# Minibinder variants against a Hymenobacter TonB C-terminal domain-containing protein

Target sequence: MQRPVTLLFALLLAGAAHPARAQQTSSLAGTPDTDSAAPPAAEGSPAATDAKSPTLYYAADVMPSFPGGAPAQLAFLREKLHFPDEALRRGLSGKVLVQFIVDERGHLLDPKVVRGLGPDLDAEALRLVRIMPWWTPGLVGGQPVKVQMTLPIVFRALE

Starting minibinder: SELYELLEFFNLLYNILLQGLADYLFIEDEEDFEKTKESYKKMREEGKIEKLKELADKGKAKEIYELLKEYSISEEQKEIFQILIDSVEEEEQ

Predicted complex (target, then binder):
Amino acid sequence: MQRPVTLLFALLLAGAAHPARAQQTSSLAGTPDTDSAAPPAAEGSPAATDAKSPTLYYAADVMPSFPGGAPAQLAFLREKLHFPDEALRRGLSGKVLVQFIVDERGHLLDPKVVRGLGPDLDAEALRLVRIMPWWTPGLVGGQPVKVQMTLPIVFRALE
Amino acid sequence: SELYELLEFFNLLYNILLQGLADYLFIEDEEDFEKTKESYKKMREEGKIEKLKELADKGKAKEIYELLKEYSISEEQKEIFQILIDSVEEEEQ
Repeated sequence: MQRPVTLLFALLLAGAAHPARAQQTSSLAGTPDTDSAAPPAAEGSPAATDAKSPTLYYAADVMPSFPGGAPAQLAFLREKLHFPDEALRRGLSGKVLVQFIVDERGHLLDPKVVRGLGPDLDAEALRLVRIMPWWTPGLVGGQPVKVQMTLPIVFRALE
Repeated sequence: SELYELLEFFNLLYNILLQGLADYLFIEDEEDFEKTKESYKKMREEGKIEKLKELADKGKAKEIYELLKEYSISEEQKEIFQILIDSVEEEEQ
């Protein structure tokens, strides 16, 4: 069951990540110090009017990502998720879809549940998004842009 | 070669969707992955892979989601793509 999917994951991670990995291989700190944790400003951004771009993107040349990539995102969710007692008692399981915007600086804006599992799990999914570190912003034409994202957060009552 | 074509297709999907959402929709379990391969072949035969690339290059998000919804492998995919379509329409309002 897992072998073909596992092989495809390994190939996709190794091959498809080259452009982003190659361009940003300067050692980003693993855990950002939030006091000065803003990623280095996009140097060479012709800058002052970038904040005026109101354009919201739904696709990008480089999509926003959790700092440290998918493994770090998974580790964060495993560590920080609090399964609400009432939902656990009721045996609720499934995926909550949280929609939010990653802005040009990596801030996560306006999280909302677009497909939920009830108020307890929906609140936990929103809490998780709100405590995430800043993401790496998306790029179009080399420029940071706002991108709307939809993130599935998995809840399994047996865990 | 078929593997290479699938990798290119998923790379395109990752430029359109968050990787976690794309993985959830298309390859989370083996049955979904097999259906995804069949759907990809149908899209390719009907010239829709080229259309999808064109829409992505033009940033036509609503049209992208409508195309992906048309080739959905499950009712869950149709629902999720409709949610994405509605999100784009809401912002246009």

Every structure and binding outcome here is computed, and none has been measured.

## 1. p.Asp57Arg

The model predicts that p.Asp57Arg improves binding over the starting design, making this variant the baseline for subsequent comparisons. Neither side chain, in binder helix 4, touches the target steadily, so no direct contact explains the gain. Elsewhere, binder Glu30 now meets target Arg3 and binder Glu89 gains a backbone hydrogen bond with target Tyr58, while binder Glu91 leaves target Leu56.

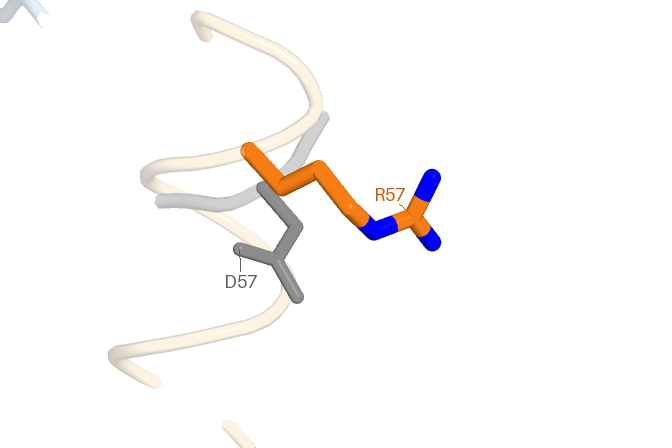
p.Asp57Arg, with the old side chain gray and the new one orange; target residues, blue in close-ups, are too distant to appear. Here and below, any dashes link polar atoms that lie close in one sampled model; a bond that most other predictions lack is treated as absent in the text.

## 2. p.Ile16Val/p.Val88Glu

Predicted binding for p.Ile16Val/p.Val88Glu falls far below the baseline, and no reliable complex emerges. In the baseline, binder Ile16 in helix 1 grazes target Tyr58, Ala59 and Met63, while binder Val88 in helix 6 rests against that tyrosine. A charge beside the ring may be costly, but the two substitutions cannot be separated.

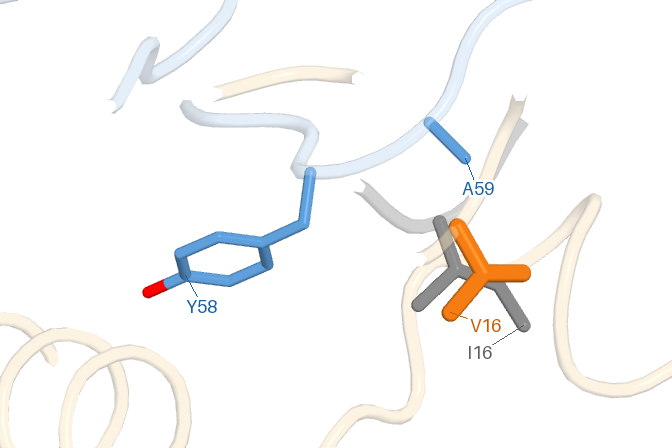
p.Ile16Val beside target Tyr58 and Ala59.

## 3. p.Glu76Lys

The computed effect of p.Glu76Lys on binding is negative. Binder Glu76 in helix 6 lies against target Arg115 and forms a salt bridge with it, whereas lysine finds no lasting partner. Reversing the charge probably turns attraction into repulsion. The contacts from binder Glu30 and Glu89 also disappear.

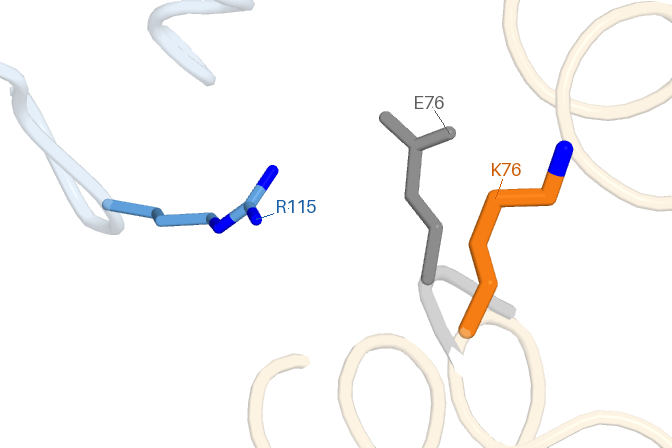
p.Glu76Lys beside target Arg115.

## 4. p.Leu84Phe

The substitution p.Leu84Phe is predicted to be strongly unfavorable for binding. Binder Leu84 in helix 6 sits against Thr150 on a target strand. With phenylalanine the model cannot place the binder confidently, suggesting that a rigid ring fits this space poorly.

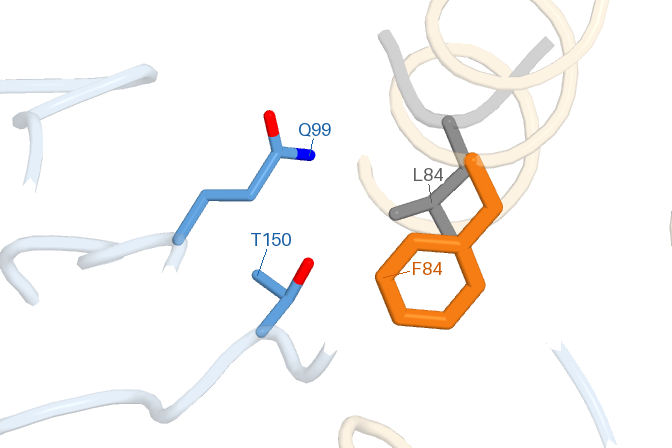
p.Leu84Phe with target Gln99 and Thr150.

## 5. p.Leu3Glu

For p.Leu3Glu, the model predicts severely impaired binding and gives no dependable arrangement. Binder Leu3 in helix 1 has no steady target partner, so lost contacts do not explain this. Glutamate may be poorly tolerated near the target's hydrophobic N-terminal segment.

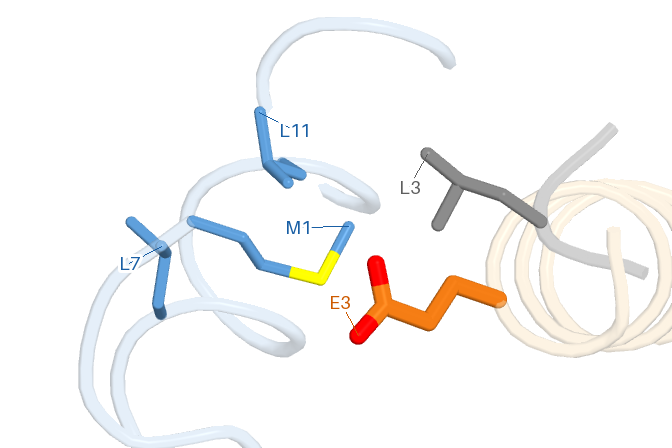
p.Leu3Glu with target Met1, Leu7 and Leu11.

## 6. p.Leu3Met/p.Ile27Phe

The prediction places p.Leu3Met/p.Ile27Phe below the baseline. Neither original residue holds a steady contact in the baseline, while binder Met3 reaches target Leu8 and binder Phe27, in a loop, reaches target Leu12. Binder Glu89, however, loses its hydrogen bond to target Tyr58. Extra hydrophobic contacts need not make a better design.

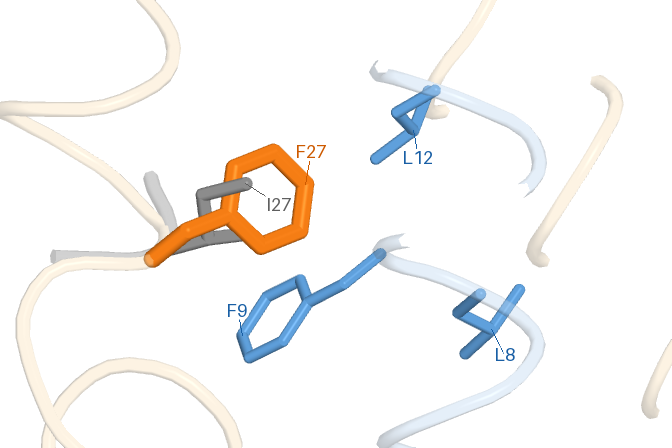
p.Ile27Phe with target Leu8, Phe9 and Leu12.

## 7. p.Lys37Arg/p.Leu84Ser

The modelled effect of p.Lys37Arg/p.Leu84Ser on binding is strongly negative, leaving the binder's placement uncertain. Binder Lys37 in helix 3 has no persistent target contact, and arginine preserves its charge. Replacing binder Leu84 with small, polar serine beside target Thr150 is the likelier cause, though it is not tested alone.

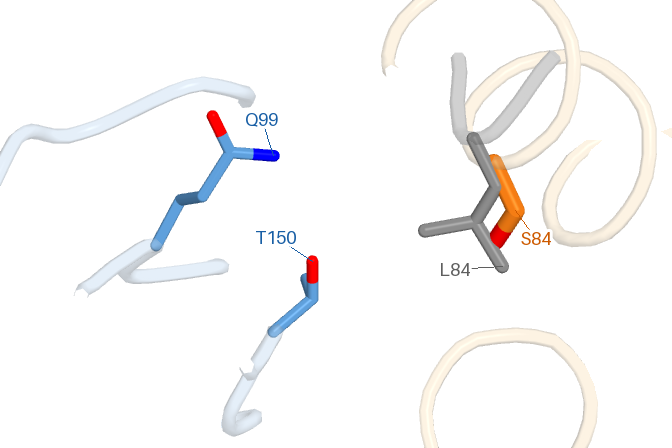
p.Leu84Ser with target Gln99 and Thr150.

## 8. p.Glu30Asp

The substitution p.Glu30Asp is computed to be highly unfavorable for binding, with no trustworthy pose. Binder Glu30 in helix 3 lies against target Arg3. Aspartate keeps the charge but is one methylene shorter, so reach or helix stability may matter; this contact alone hardly explains so large a drop.

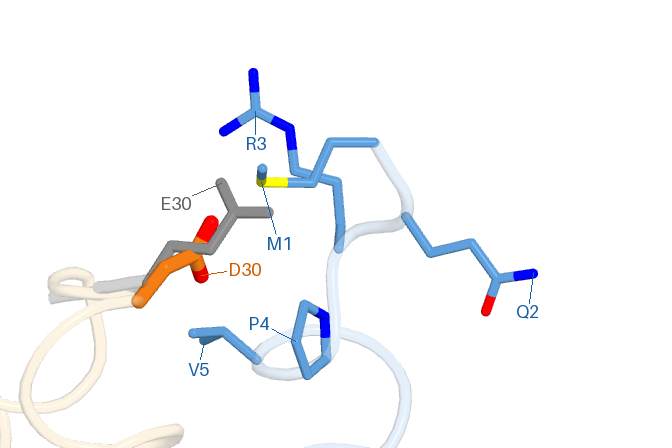
p.Glu30Asp overlaid on the baseline pose, with target Met1 through Val5.

## 9. p.Val88Met

The model predicts impaired binding for p.Val88Met. Like valine, binder Met88 contacts target Tyr58, but the binder shifts, perhaps to accommodate the longer side chain. Binder Ile83 gains contact with target Arg115, and binder Glu91 hydrogen-bonds to target Tyr58. In exchange, binder Leu21, Glu30 and Glu89 lose target Thr150, Arg3 and Tyr58, respectively.

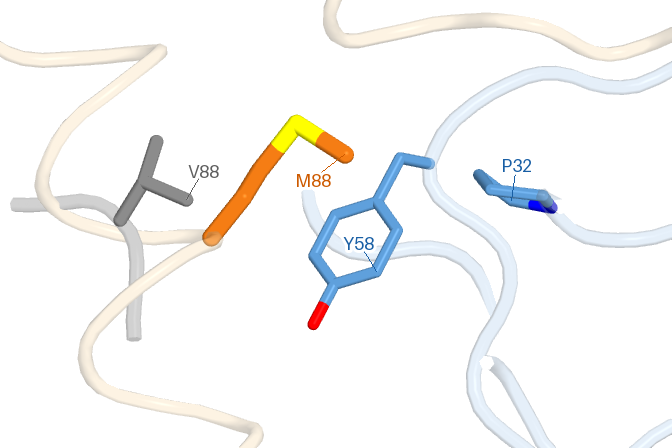
p.Val88Met with target Pro32 and Tyr58.

## 10. p.Glu91Asn

Predicted binding puts p.Glu91Asn above the baseline, and it is carried forward with p.Asp57Arg. Binder Glu91 in helix 6 has no steady partner, whereas asparagine rests against target Leu56 and hydrogen-bonds to target Tyr58 and Gln148. Its short amide can both donate and accept hydrogen bonds, which plausibly suits these neighbors. The gain comes despite losing the contacts from binder Glu30 and Glu89.

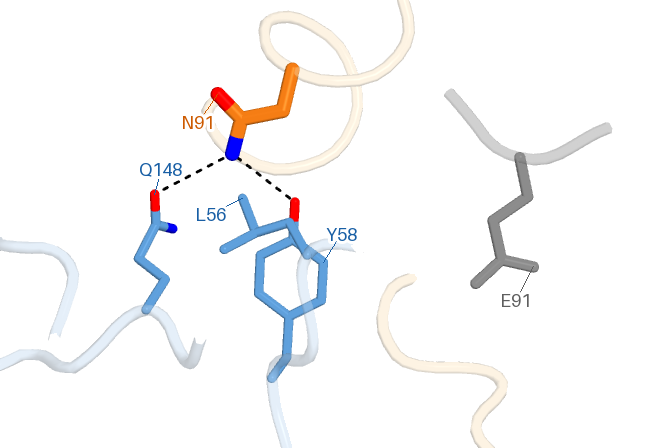
p.Glu91Asn with target Leu56, Tyr58 and Gln148, the previous binder overlaid on the new pose.

## 11. p.Asn15Trp/p.Tyr24Trp

The expected effect of p.Asn15Trp/p.Tyr24Trp on binding is sharply negative, and the complex is unresolved. In the baseline, binder Asn15 in helix 1 brushes target Ala59, Ala60 and Met63. Binder Tyr24 in helix 2 lies against target Lys95 and Leu97 and hydrogen-bonds to target Arg115. Either bulky tryptophan could crowd its site.

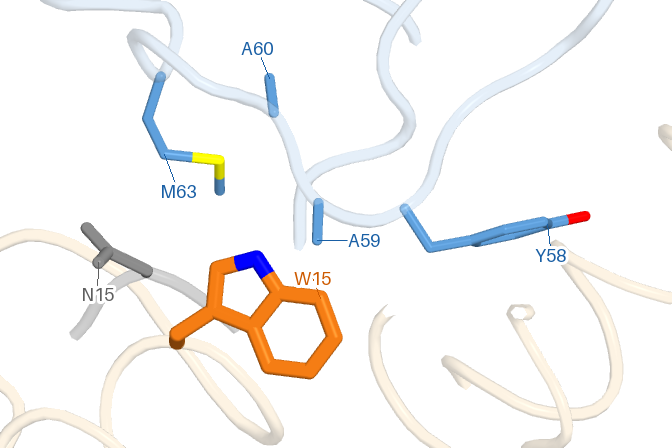
p.Asn15Trp overlaid on the baseline pose, with target Tyr58, Ala59, Ala60 and Met63.

## 12. p.Glu28Phe/p.Ser87Gln

The pair p.Glu28Phe/p.Ser87Gln is predicted to be very unfavorable for binding and yields no convincing complex. Binder loop residue Glu28 forms salt bridges with target Arg3 and Lys95, which phenylalanine cannot replace, plus a backbone hydrogen bond with that arginine. Binder Ser87 in helix 6 hydrogen-bonds to target Gln148, where glutamine may be too long. Either change could be responsible.

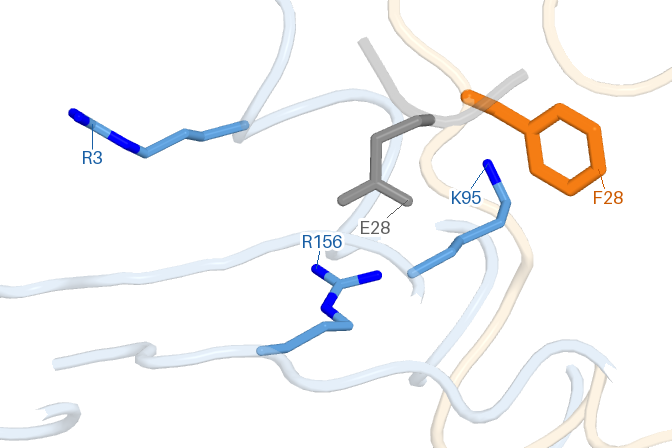
p.Glu28Phe with target Arg3, Lys95 and Arg156.

## 13. p.Leu84Tyr

Modelling p.Leu84Tyr gives greatly impaired binding and no reliable placement. Binder Leu84 only skims target Gln99 and Thr150 in this baseline, so its contacts understate its apparent importance. Together with the phenylalanine and serine variants, this suggests a preference for a medium-sized aliphatic side chain.

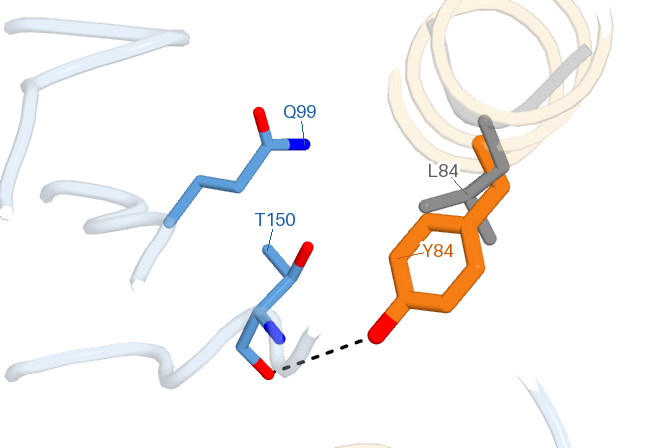
p.Leu84Tyr with target Gln99 and Thr150.

## 14. p.Phe33Leu/p.Val88Ala

The model ranks p.Phe33Leu/p.Val88Ala far below the baseline and cannot settle on a pose. Binder Phe33 in helix 3 normally nestles against target Val5 and Phe9, and binder Val88 against target Tyr58. Both substitutions shrink hydrophobic side chains and may loosen packing, but their separate contributions are unknown.

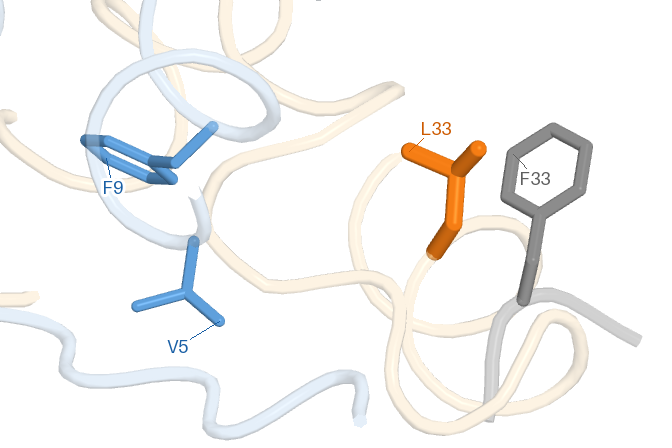
p.Phe33Leu with target Val5 and Phe9.

## 15. p.Tyr24Phe/p.Tyr65Val

The predicted effect of p.Tyr24Phe/p.Tyr65Val on binding is strongly negative, with the binder's position undetermined. Binder Phe24 keeps the ring but lacks the hydroxyl that presumably bonds to target Arg115. Binder Tyr65 in helix 5 only grazes target Tyr58, yet valine could disturb that helix, so the hydroxyl cannot be singled out.

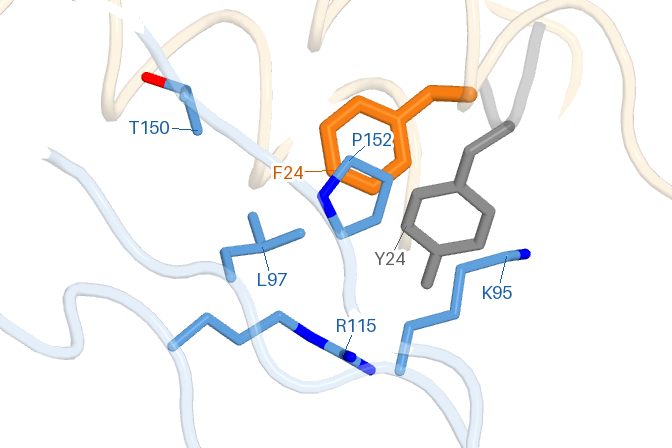
p.Tyr24Phe with target Lys95, Leu97, Arg115, Thr150 and Pro152.

## 16. p.Leu18Gly/p.Ala56His

The pair p.Leu18Gly/p.Ala56His is computed to be highly favorable for binding and joins the baseline. Binder loop residue Leu18 sits against target Met149 and Leu151, whereas glycine only brushes target Met63 and Met149. In binder helix 4, His56 hydrogen-bonds to the backbone of target Ala60, where alanine had no steady contact. The pose shifts. A more flexible loop and the added bond may both help, but neither is isolated.

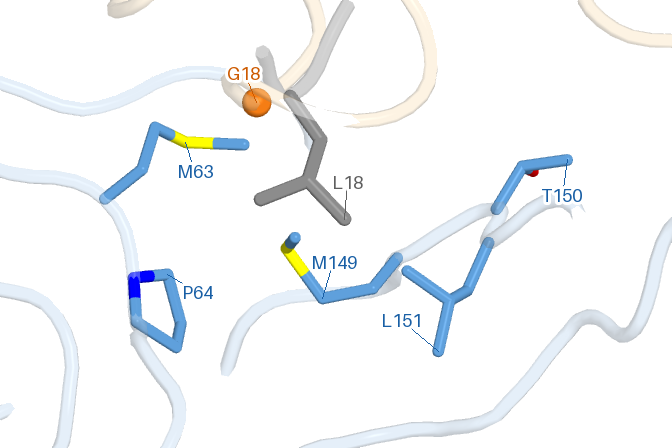
p.Leu18Gly with target Met63, Pro64, Met149, Thr150 and Leu151.

## What this target wants from a binder

The best design is p.Leu18Gly/p.Ala56His/p.Asp57Arg/p.Glu91Asn, which has a confidently modelled interface and ranks far above the start in predicted binding.

Final sequence: SELYELLEFFNLLYNILGQGLADYLFIEDEEDFEKTKESYKKMREEGKIEKLKELHRKGKAKEIYELLKEYSISEEQKEIFQILIDSVEENEQ

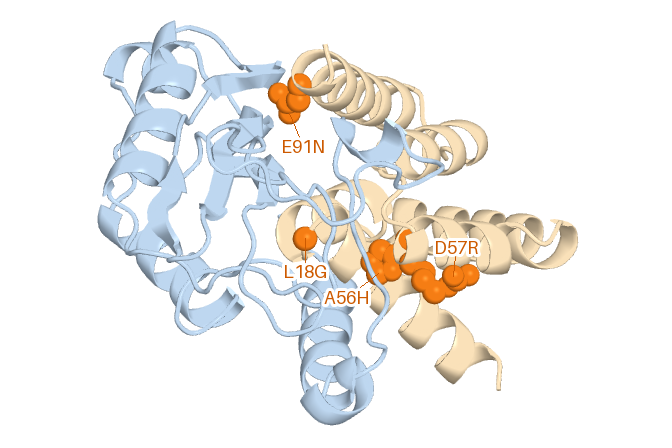
The final complex, with the target pale blue, the binder pale orange and side chains that differ from the start as orange spheres.

The predictions favor aliphatic side chains against the target's strands: binder Ile80 on target Leu97, binder Ile83 on target Val114, and binder Leu21 and Leu84 on target Thr150. Compact binder Ala61 and Val88 meet target Tyr58, while binder Leu7, Phe10, Tyr14 and Phe33 cover the target's hydrophobic N-terminal helix.

Around this packing, they favor matched polar groups. Acidic binder Glu28 and Glu76 pair with target Lys95 and Arg115, respectively, and binder Tyr24 combines ring packing with a hydrogen bond to that arginine. Short, polar binder Ser87 and Asn91 together engage target Tyr58, Gln99 and Gln148. Binder Asn15 and His56 bond to the backbone of target Ala60, although His56 is supported only together with binder Gly18. Binder Arg57 helps without an evident contact.

The predictions argue against a positive charge at binder position 76, aromatic rings at 84, a longer side chain at 88, glutamate at 3 and aspartate at 30. Cautions about positions 15, 24, 28, 33 and 87 are less certain, because each comes from paired substitutions.